Q: How does an antibody grip a surface of exposed strands and loops, where hydrophobic side chains lie among charges and backbone groups that need polar partners? The target is N-acetylglutamate synthase from Bacteroidota, possibly one domain of it.

Target: MEPEINYHNKQFRVVFNSSAGEVDAGLVFTYRQNRHILTCSYAGGTILQGFILGKIDPANGNLDFVYQQINSAGVLSSGTCHSVPKVLPSGKLQLYESWKWTFGRSGKGTSILEEI

Starting Fv: VH: DVQLQESGPSLVKPSQTLSLTCSVTGDLRPSDGLSWIRKFPGNRLEYMGFVDNADPTYYNPSLKSRISITRDTSKNQYYLDLNSVTTEDTATYYCANLILDYWGQGTLVTVSA VL: DIVLTQSPATLSVTPGNSVSLSCRASQSISDYLHWYQQKSHESPRLLIKYATTRESGIPSRFSGSGSGTDFTLSINSVETEDFGMYFCQQSGQEPLTFGGGTKLEIK

Predicted starting complex, target first:
């Protein structure tokens, strides 16, 4: 029996974002996991405060979540994301993400996060 | 193991379109995205842009509307087209993954009459 | 665009001695600064990511430091295989930009 991917207390930073014009410098995601529920409170870069609520697929570790945030310009926005983990030779995770804005902003894109 | 290899003409005439192919062997999963970078004589590197699997593309504004980066997932190939080239576009062209930690060997393209 | 200024342009060193290479950003990029080595007829090789984190497989004689605008790559006890070009690259703001490079050559 292979162990499930464990997200609890793991920290991630953005290493790639396809969003035009900006990479979110200083943004760190500290994930919390309770059974198959994922949560995260985040801030950094232009983001004053953000939150993730999602679910973890126990079969493969994929994440499906909604996020909501307010930025330094006061813009409130939210979106959805599908995240696929890859285990690096070091044992650390990379997360390959497809995101889409659903409120406050528009567009879709991809990002890659890497465990610190 | 992932291998990236650039291919295309080594000589292009001014005003023509420079067209290059990056062939990928091995696994770029889960993202099928790819970046293009060029290195000018004198060792100046310029990030050109990328294409990813969510269908966004990014182009460096310095290339204005001259650049197109596309892909053919059935062939596991990525393409660079640079229109209306001049001698200032002479460079070694590289493809690399989206986070720039894995690069192809590069191909020298000379733009000359 | 964020300009990365590398100094010196050329650094001559006797193998066994230590060197430091400088990269200065035109505005703060936090720790989103990466170092590459490129030897003759090879593609760039990632050495250090996020200012201080050594990439897997990179010898421990390479180390990085700095944050904000001033960054340093240090090579303790330079070996003959270390000669070549070194570039810094920032990922804090698009477009991604590279420094002009430092050539490390044998004295």
């Amino acid at each position: 029996m292979e162990p499930e991917i464990n997200y609890h207390n793991k920290q991630f930073r953005v290493v790639f974002n396809s969003s035009a014009g900006e990479v979110d410098a200083g943004l760190v995601f500290t994930y919390r996991q309770n059974r198959h529920i994922l949560t995260c409170s985040y801030a950094g870069g232009t983001i004053l405060q953000g939150f993730i609520l999602g679910k973890i697929d126990p079969a493969n570790g994929n994440l499906d979540f909604v996020y909501q945030q307010i930025n330094s310009a006061g813009v409130l926005s939210s979106g959805t994301c599908h995240s696929v983990p890859k285990v690096l030779p070091s044992g650390k995770l990379q997360l390959y993400e497809s995101w889409k804005w659903t409120f406050g902003r528009s567009g879709k894109g991809t990002s890659i996060l890497e465990e610190i | 193991d992932v291998q990236l290899q650039e291919s295309g003409p080594s000589l292009v005439k001014p005003s023509q379109t420079l067209s290059l192919t990056c062939s990928v062997t091995g696994d770029l999963r889960p993202s099928d995205g790819l970046s293009w970078i060029r290195k000018f004589p004198g060792n100046r590197l310029e990030y050109m842009g990328f294409v990813d699997n969510a269908d966004p593309t990014y182009y460096n504004p310095s290339l204005k509307s001259r650049i197109s980066i596309t892909r053919d997932t059935s062939k596991n190939q990525y393409y660079l087209d640079l229109n209306s080239v001049t001698t200032e576009d002479t460079a070694t062209y590289y493809c690399a993954n989206l986070i720039l930690d894995y690069w192809g060997q590069g191909t020298l393209v000379t733009v000359s009459a | 665009d964020i300009v990365l200024t590398q100094s010196p342009a050329t650094l001559s060193v006797t193998p066994g001695n230590s060197v430091s290479l400088s990269c200065r950003a035109s505005q703060s990029i936090s720790d989103y600064l990466h170092w590459y080595q490129q030897k003759s007829h090879e593609s760039p090789r990632l050495l250090i990511k996020y200012a201080t984190t050594r990439e897997s497989g990179i010898p421990s004689r390479f180390s990085g430091s700095g944050s904000g605008t001033d960054f340093t790559l240090s090579i303790n006890s330079v070996e003959t295989e270390d000669f070549g070009m070194y570039f810094c690259q920032q990922s804090g703001q698009e477009p991604l930009t590279f420094g002009g490079g430092t050539k490390l050559e044998i004295k």

A: It has to cover the hydrophobic patches while replacing the hydrogen bonds that polar groups lose with water. All structures and binding effects here are computed by a model, not measured. Numbering is sequential along each chain; antibody residues are marked VH or VL, and unmarked residues are the target's. Each mutant is compared with the working design, the best so far.

Q: What comes of VH serine 31 to glycine with VL glutamate 94 to arginine?

A: The pair is predicted to strengthen binding greatly and enters the working design. VL Glu94 hydrogen-bonds to the Gly21 backbone, whereas arginine reaches the backbone of Asn17 and Ser18, plausibly donating to carbonyls. VH Gly31 gives up most contact with Tyr96, while VH Pro30 gains a backbone hydrogen bond to Ser98. Neither substitution can be credited alone.

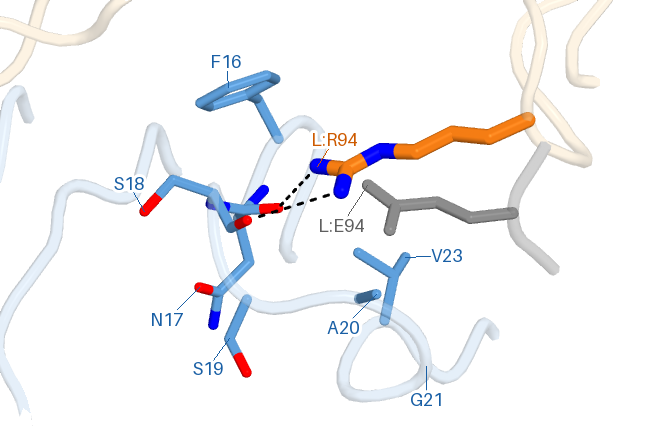
VL glutamate 94 to arginine near Asn17, Ser18 and Gly21, with the old side chain gray, the new orange and the target blue. These views use one predicted model apiece and draw its polar contacts as dashes; only those that persist from model to model count as bonds in the text.

Q: And VH glycine 31 to histidine with VH aspartate 52 to leucine?

A: This mutant is less likely to bind, by the model. Histidine rests against Tyr96 and Ser98, but leucine cannot make the aspartate's hydrogen bonds to Ser18 and Thr110, a probable cost. VH Pro30 also loses its bond to Ser98.

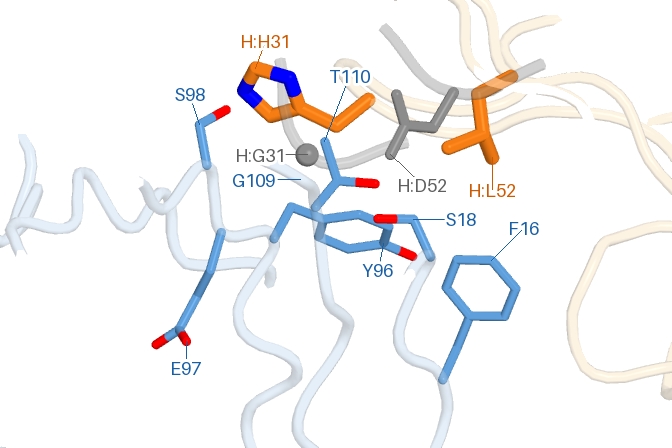
VH glycine 31 to histidine and aspartate 52 to leucine, with Ser18, Tyr96 and Thr110.

Q: What about VH phenylalanine 50 to tyrosine with VH leucine 98 to phenylalanine?

A: Together they are predicted to be highly damaging. Both keep contact with Phe16, the tyrosine adding a hydrogen bond to the Ser18 backbone and VH Phe98 reaching Ile112. However, VH Asp52 loses its bond to the Thr110 backbone, so the added bulk may displace neighbors.

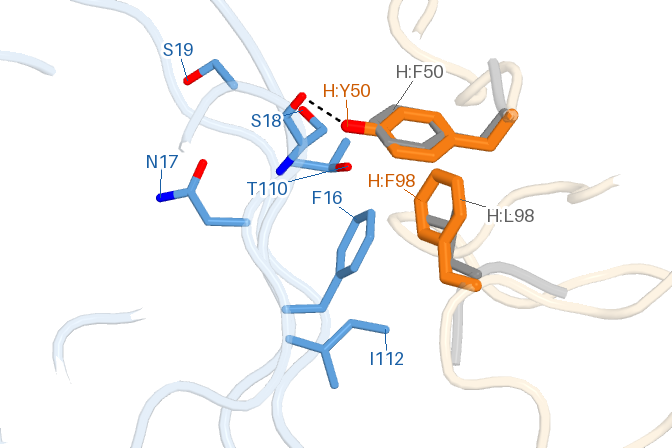
VH phenylalanine 50 to tyrosine and leucine 98 to phenylalanine, with Phe16, Ser18 and Ile112.

Q: How does VH proline 30 to threonine fare?

A: It is predicted to weaken binding. Proline lies against Val84 and bonds through its backbone to Ser98, while threonine only grazes Lys86 and Tyr96. The bond from VH Asp52 to the Thr110 backbone again disappears.

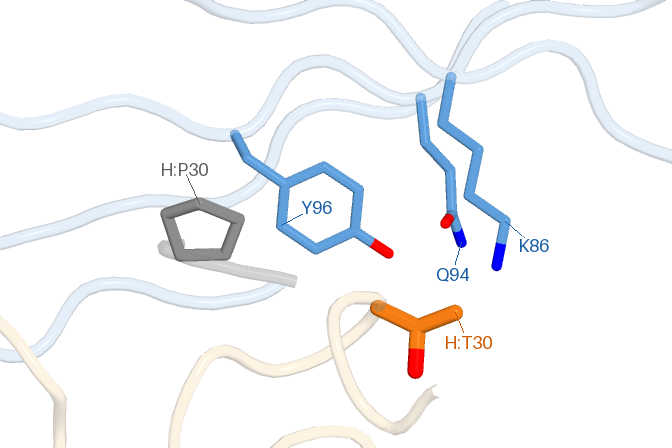
VH proline 30 to threonine near Lys86 and Tyr96, with the old binder overlaid on the new pose.

Q: And VH aspartate 55 to phenylalanine with VL tyrosine 32 to isoleucine?

A: The prediction is strongly deleterious. Beforehand, the aspartate brushes Lys108, and the tyrosine contacts Ala25 and hydrogen-bonds to the Val14 backbone. The model cannot place the mutant reliably, so no new contacts explain the result.

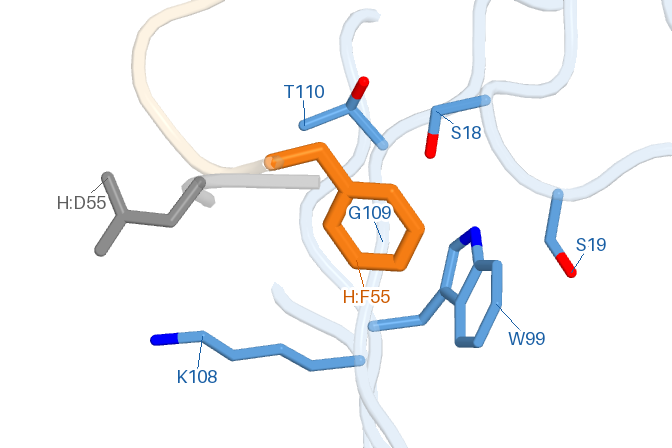
VH aspartate 55 to phenylalanine, with Lys108, Gly109 and Thr110.

Q: What does VH proline 56 to valine do?

A: It is predicted to be beneficial and is carried forward. Contact shifts from Gly109 to Ser18. A branched side chain free of proline's ring may fit better beside that loop.

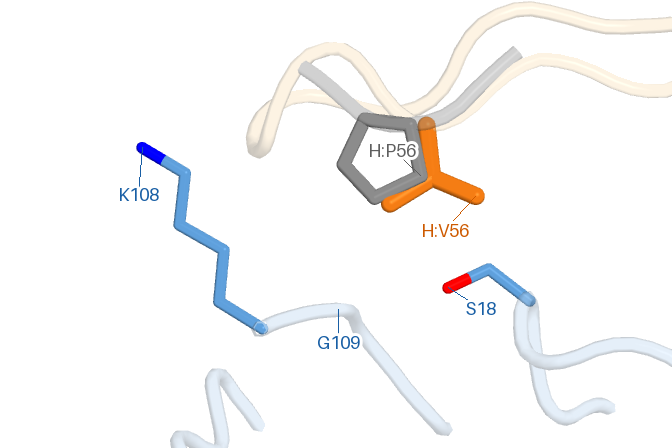
VH proline 56 to valine, with Ser18 and Gly109.

Q: What about VH proline 30 to threonine with VH glycine 31 to phenylalanine?

A: This mutant is more likely to bind, by the model, and becomes the working design. VH Thr30 gives up the Ser98 bond and settles against Lys86 and Tyr96, which VH Arg29 leaves. The glycine's faint contacts give way to a phenylalanine with no lasting partner. Since threonine alone fares worse, the phenylalanine may help indirectly by reshaping the loop, though VH Val56 is now present too.

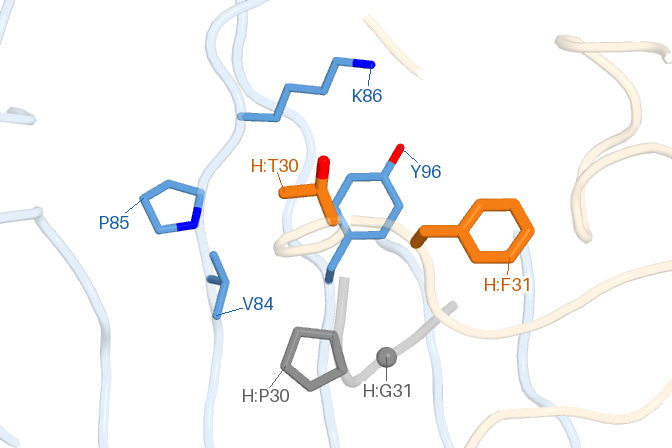
VH proline 30 to threonine and glycine 31 to phenylalanine near Lys86 and Tyr96, with the old binder overlaid on the new pose.

Q: And VH aspartate 52 to asparagine with VH leucine 98 to methionine?

A: Binding is predicted to weaken sharply. Methionine still meets Phe16, but asparagine keeps only a hydrogen bond to Thr110, and both it and VH Phe50 lose Ser18. A carboxylate may suit these hydroxyls better than an amide, although methionine could share the blame.

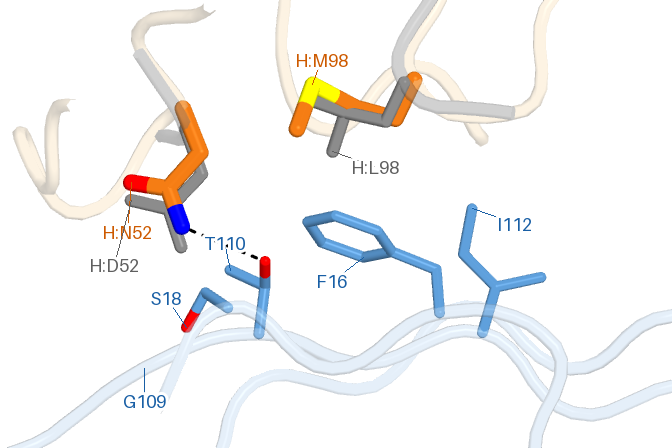
VH aspartate 52 to asparagine and leucine 98 to methionine, with Phe16, Ser18 and Thr110.

Q: How about VH leucine 98 to tryptophan with VL tyrosine 32 to tryptophan?

A: The model makes this mutant far less likely to bind. VH Trp98 spreads beyond Phe16 to residues including Ser18 and Thr110, perhaps crowding that polar patch. VL Trp32 still lies against Arg13 but lacks the tyrosine's hydrogen bonds to it and to the Ala25 backbone.

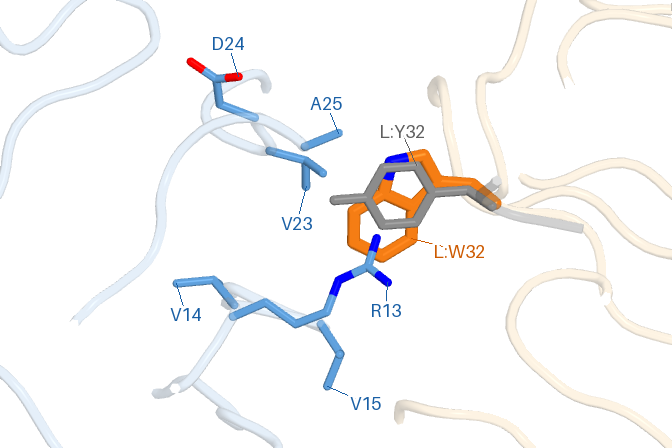
VL tyrosine 32 to tryptophan, with Arg13, Val23 and Ala25.

Q: What follows from VL isoleucine 29 to valine with VL arginine 94 to leucine?

A: The pair is predicted to be neutral, so the working design stands. Neither residue at VL 29 steadily contacts the target. Leucine loses the arginine's bonds to the backbone of Asn17, Ser18 and Ala20 but keeps the backbone-to-backbone bond with Gly21. New hydrogen bonds from VL Tyr32 to Val14 and VL Gly92 to Val23 may compensate.

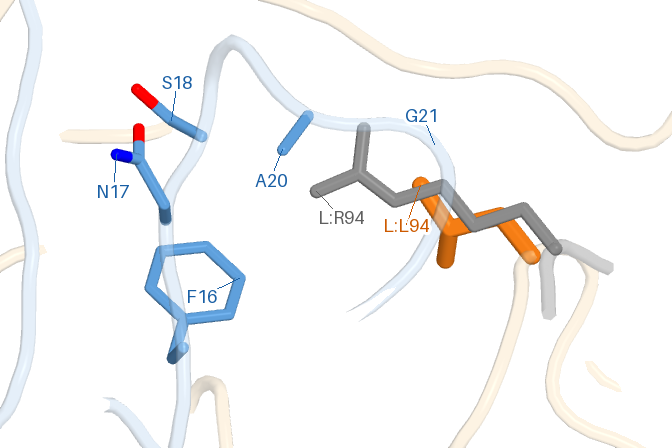
VL arginine 94 to leucine, with Asn17, Ser18 and Gly21.

Q: And VL tyrosine 50 to tryptophan with VL glutamine 93 to asparagine?

A: They are predicted to be tolerated, without gain, and are not kept. Either ring covers Arg13 and Val15, and either amide hydrogen-bonds to Glu22. Tryptophan adds a bond to Glu114, but the chemistry is largely conserved.

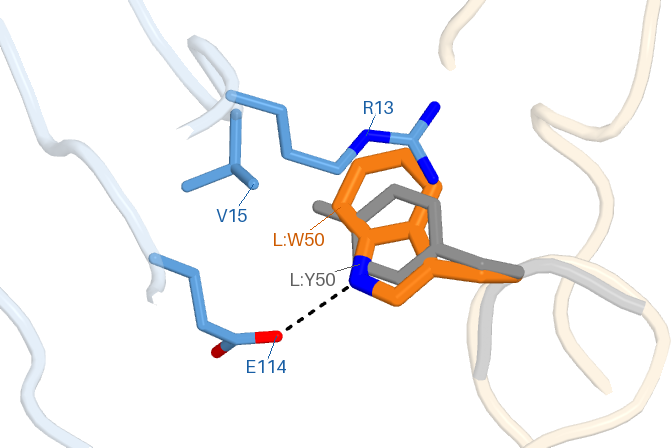
VL tyrosine 50 to tryptophan, with Arg13, Val15 and Glu114.

Q: What if VH leucine 98 to valine accompanies VL arginine 94 to leucine?

A: That is predicted to be deleterious. VL Leu94 again keeps only the Gly21 backbone bond. Its earlier tolerance points toward the valine, which still touches Phe16 but may be too short to fill the space.

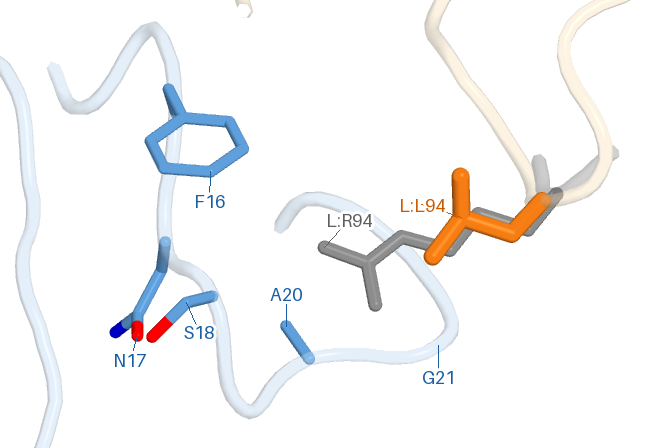
VL arginine 94 to leucine, with Ser18, Ala20 and Gly21.

Q: How does VH aspartate 32 to glutamine fare with VL tyrosine 50 to aspartate?

A: Predicted binding is about unchanged, and neither is adopted. Glutamine retains Tyr96 and Thr110 and adds a hydrogen bond to the Glu97 backbone. VL Asp50 trades packing against Arg13 and Val15 for a salt bridge to Arg13, possibly offset by repulsion from nearby Glu114.

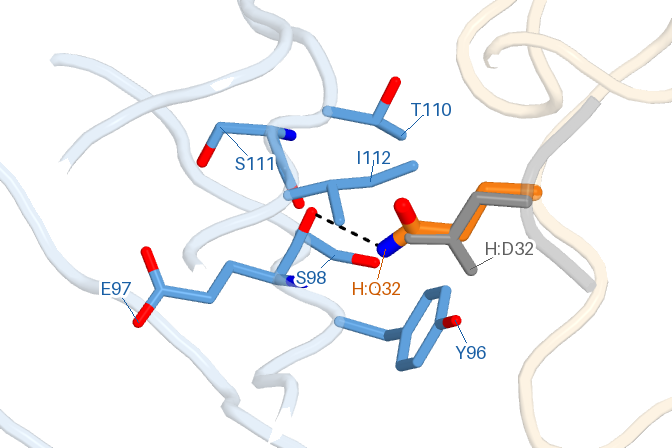
VH aspartate 32 to glutamine, with Tyr96, Glu97 and Thr110.

Q: And VL aspartate 31 to tryptophan with VL glycine 92 to phenylalanine?

A: This mutant is about as likely to bind, by the model, and is set aside. Tryptophan replaces the Arg13 salt bridge with packing. Where glycine skims the target, phenylalanine leans on Glu22 and bonds backbone to backbone with Val23. Gains and losses may cancel.

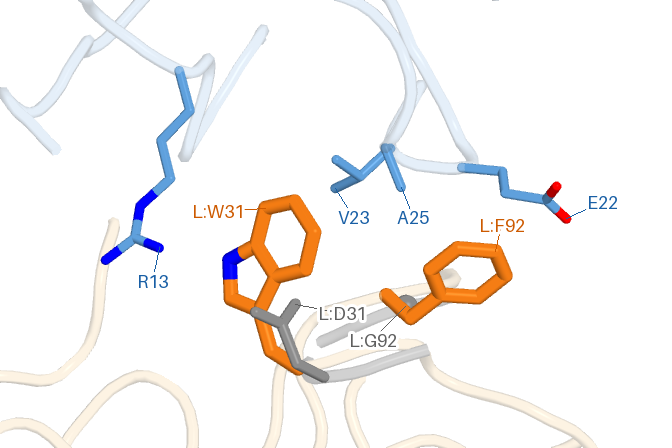
VL aspartate 31 to tryptophan and glycine 92 to phenylalanine, with Arg13, Glu22 and Val23.

Q: What about VL tyrosine 32 to aspartate?

A: It is predicted to be neutral, leaving the working design as it is. The tyrosine's hydrogen bonds and packing around Arg13, Val23 and Ala25 give way to a salt bridge with Arg13, so charge pairing can apparently stand in for the ring.

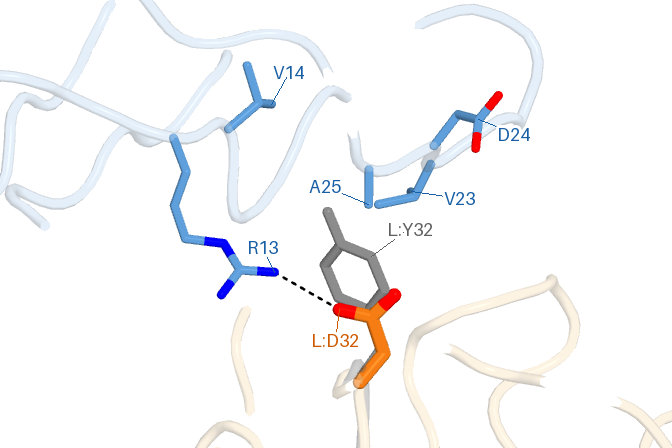
VL tyrosine 32 to aspartate, with Arg13, Val23 and Ala25.

Q: And VH leucine 98 to proline with VH isoleucine 99 to threonine?

A: The combination is predicted to be damaging. Proline still meets Phe16, and threonine sits against Val15, which isoleucine only grazes. The contacts do not explain the decline; proline may distort the loop.

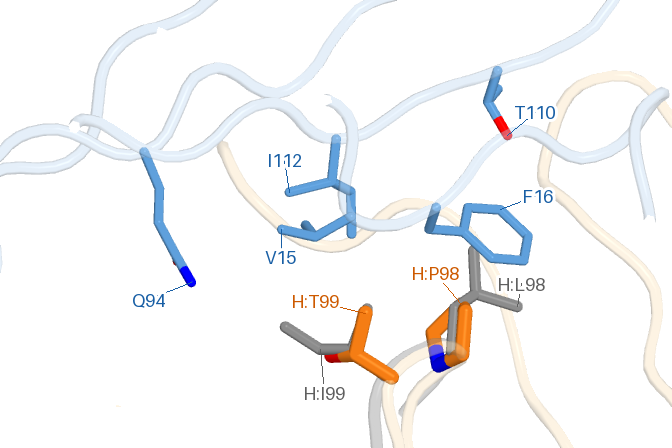
VH leucine 98 to proline and isoleucine 99 to threonine, with Val15, Phe16 and Ile112.

Q: What does VL glycine 92 to alanine do?

A: It is predicted to be tolerated but offers no advantage, so glycine stays. Glycine hardly reaches Glu22 and Val23, and alanine finds no steady partner.

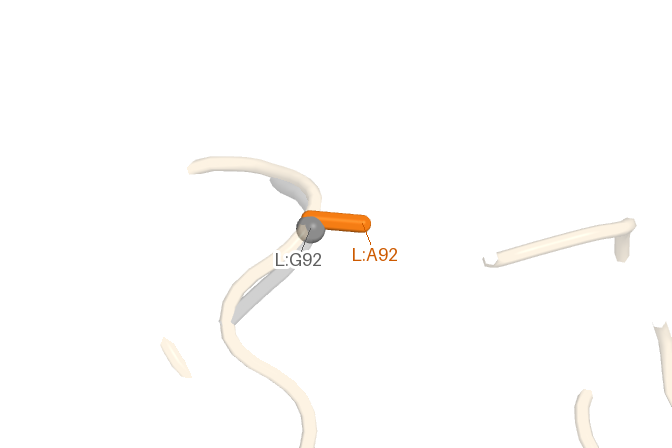
VL glycine 92 to alanine, with no target residue close enough to show.

Q: Which design ranks highest overall?

A: The one carrying VH Thr30, VH Phe31, VH Val56 and VL Arg94. By the model it is far more likely to bind than the start, and its interface is confidently predicted.

Its sequence: VH: DVQLQESGPSLVKPSQTLSLTCSVTGDLRTFDGLSWIRKFPGNRLEYMGFVDNADVTYYNPSLKSRISITRDTSKNQYYLDLNSVTTEDTATYYCANLILDYWGQGTLVTVSA VL: DIVLTQSPATLSVTPGNSVSLSCRASQSISDYLHWYQQKSHESPRLLIKYATTRESGIPSRFSGSGSGTDFTLSINSVETEDFGMYFCQQSGQRPLTFGGGTKLEIK

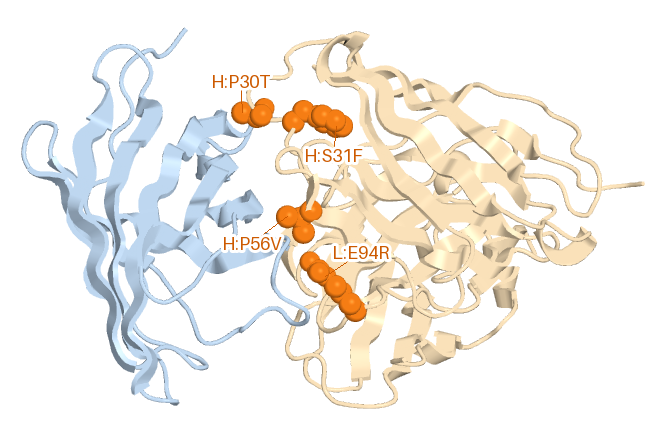
The whole final complex, with the target pale blue, the binder pale orange and side chains that differ from the start as orange spheres.

Q: What does this target want from a binder?

A: The predictions favor a closely fitted center: a carboxylate at VH 52 for Ser18 and Thr110, phenylalanine at VH 50 and leucine at VH 98 against Phe16, and valine at VH 56 beside Ser18. Threonine at VH 30 suits Lys86 and Tyr96 when accompanied by VH Phe31.

The VL side appears more permissive. Aromatic or acidic residues at VL 31, 32 and 50 can partner Arg13, while VL Lys49 pairs with Glu114. Arginine at VL 94 engages the backbone from Asn17 to Gly21, though leucine can be tolerated.

The predictions argue against removing the VH 52 carboxylate or making VH 98 bulkier, shorter or more flexible, with the caution that every such mutant also carries a second substitution.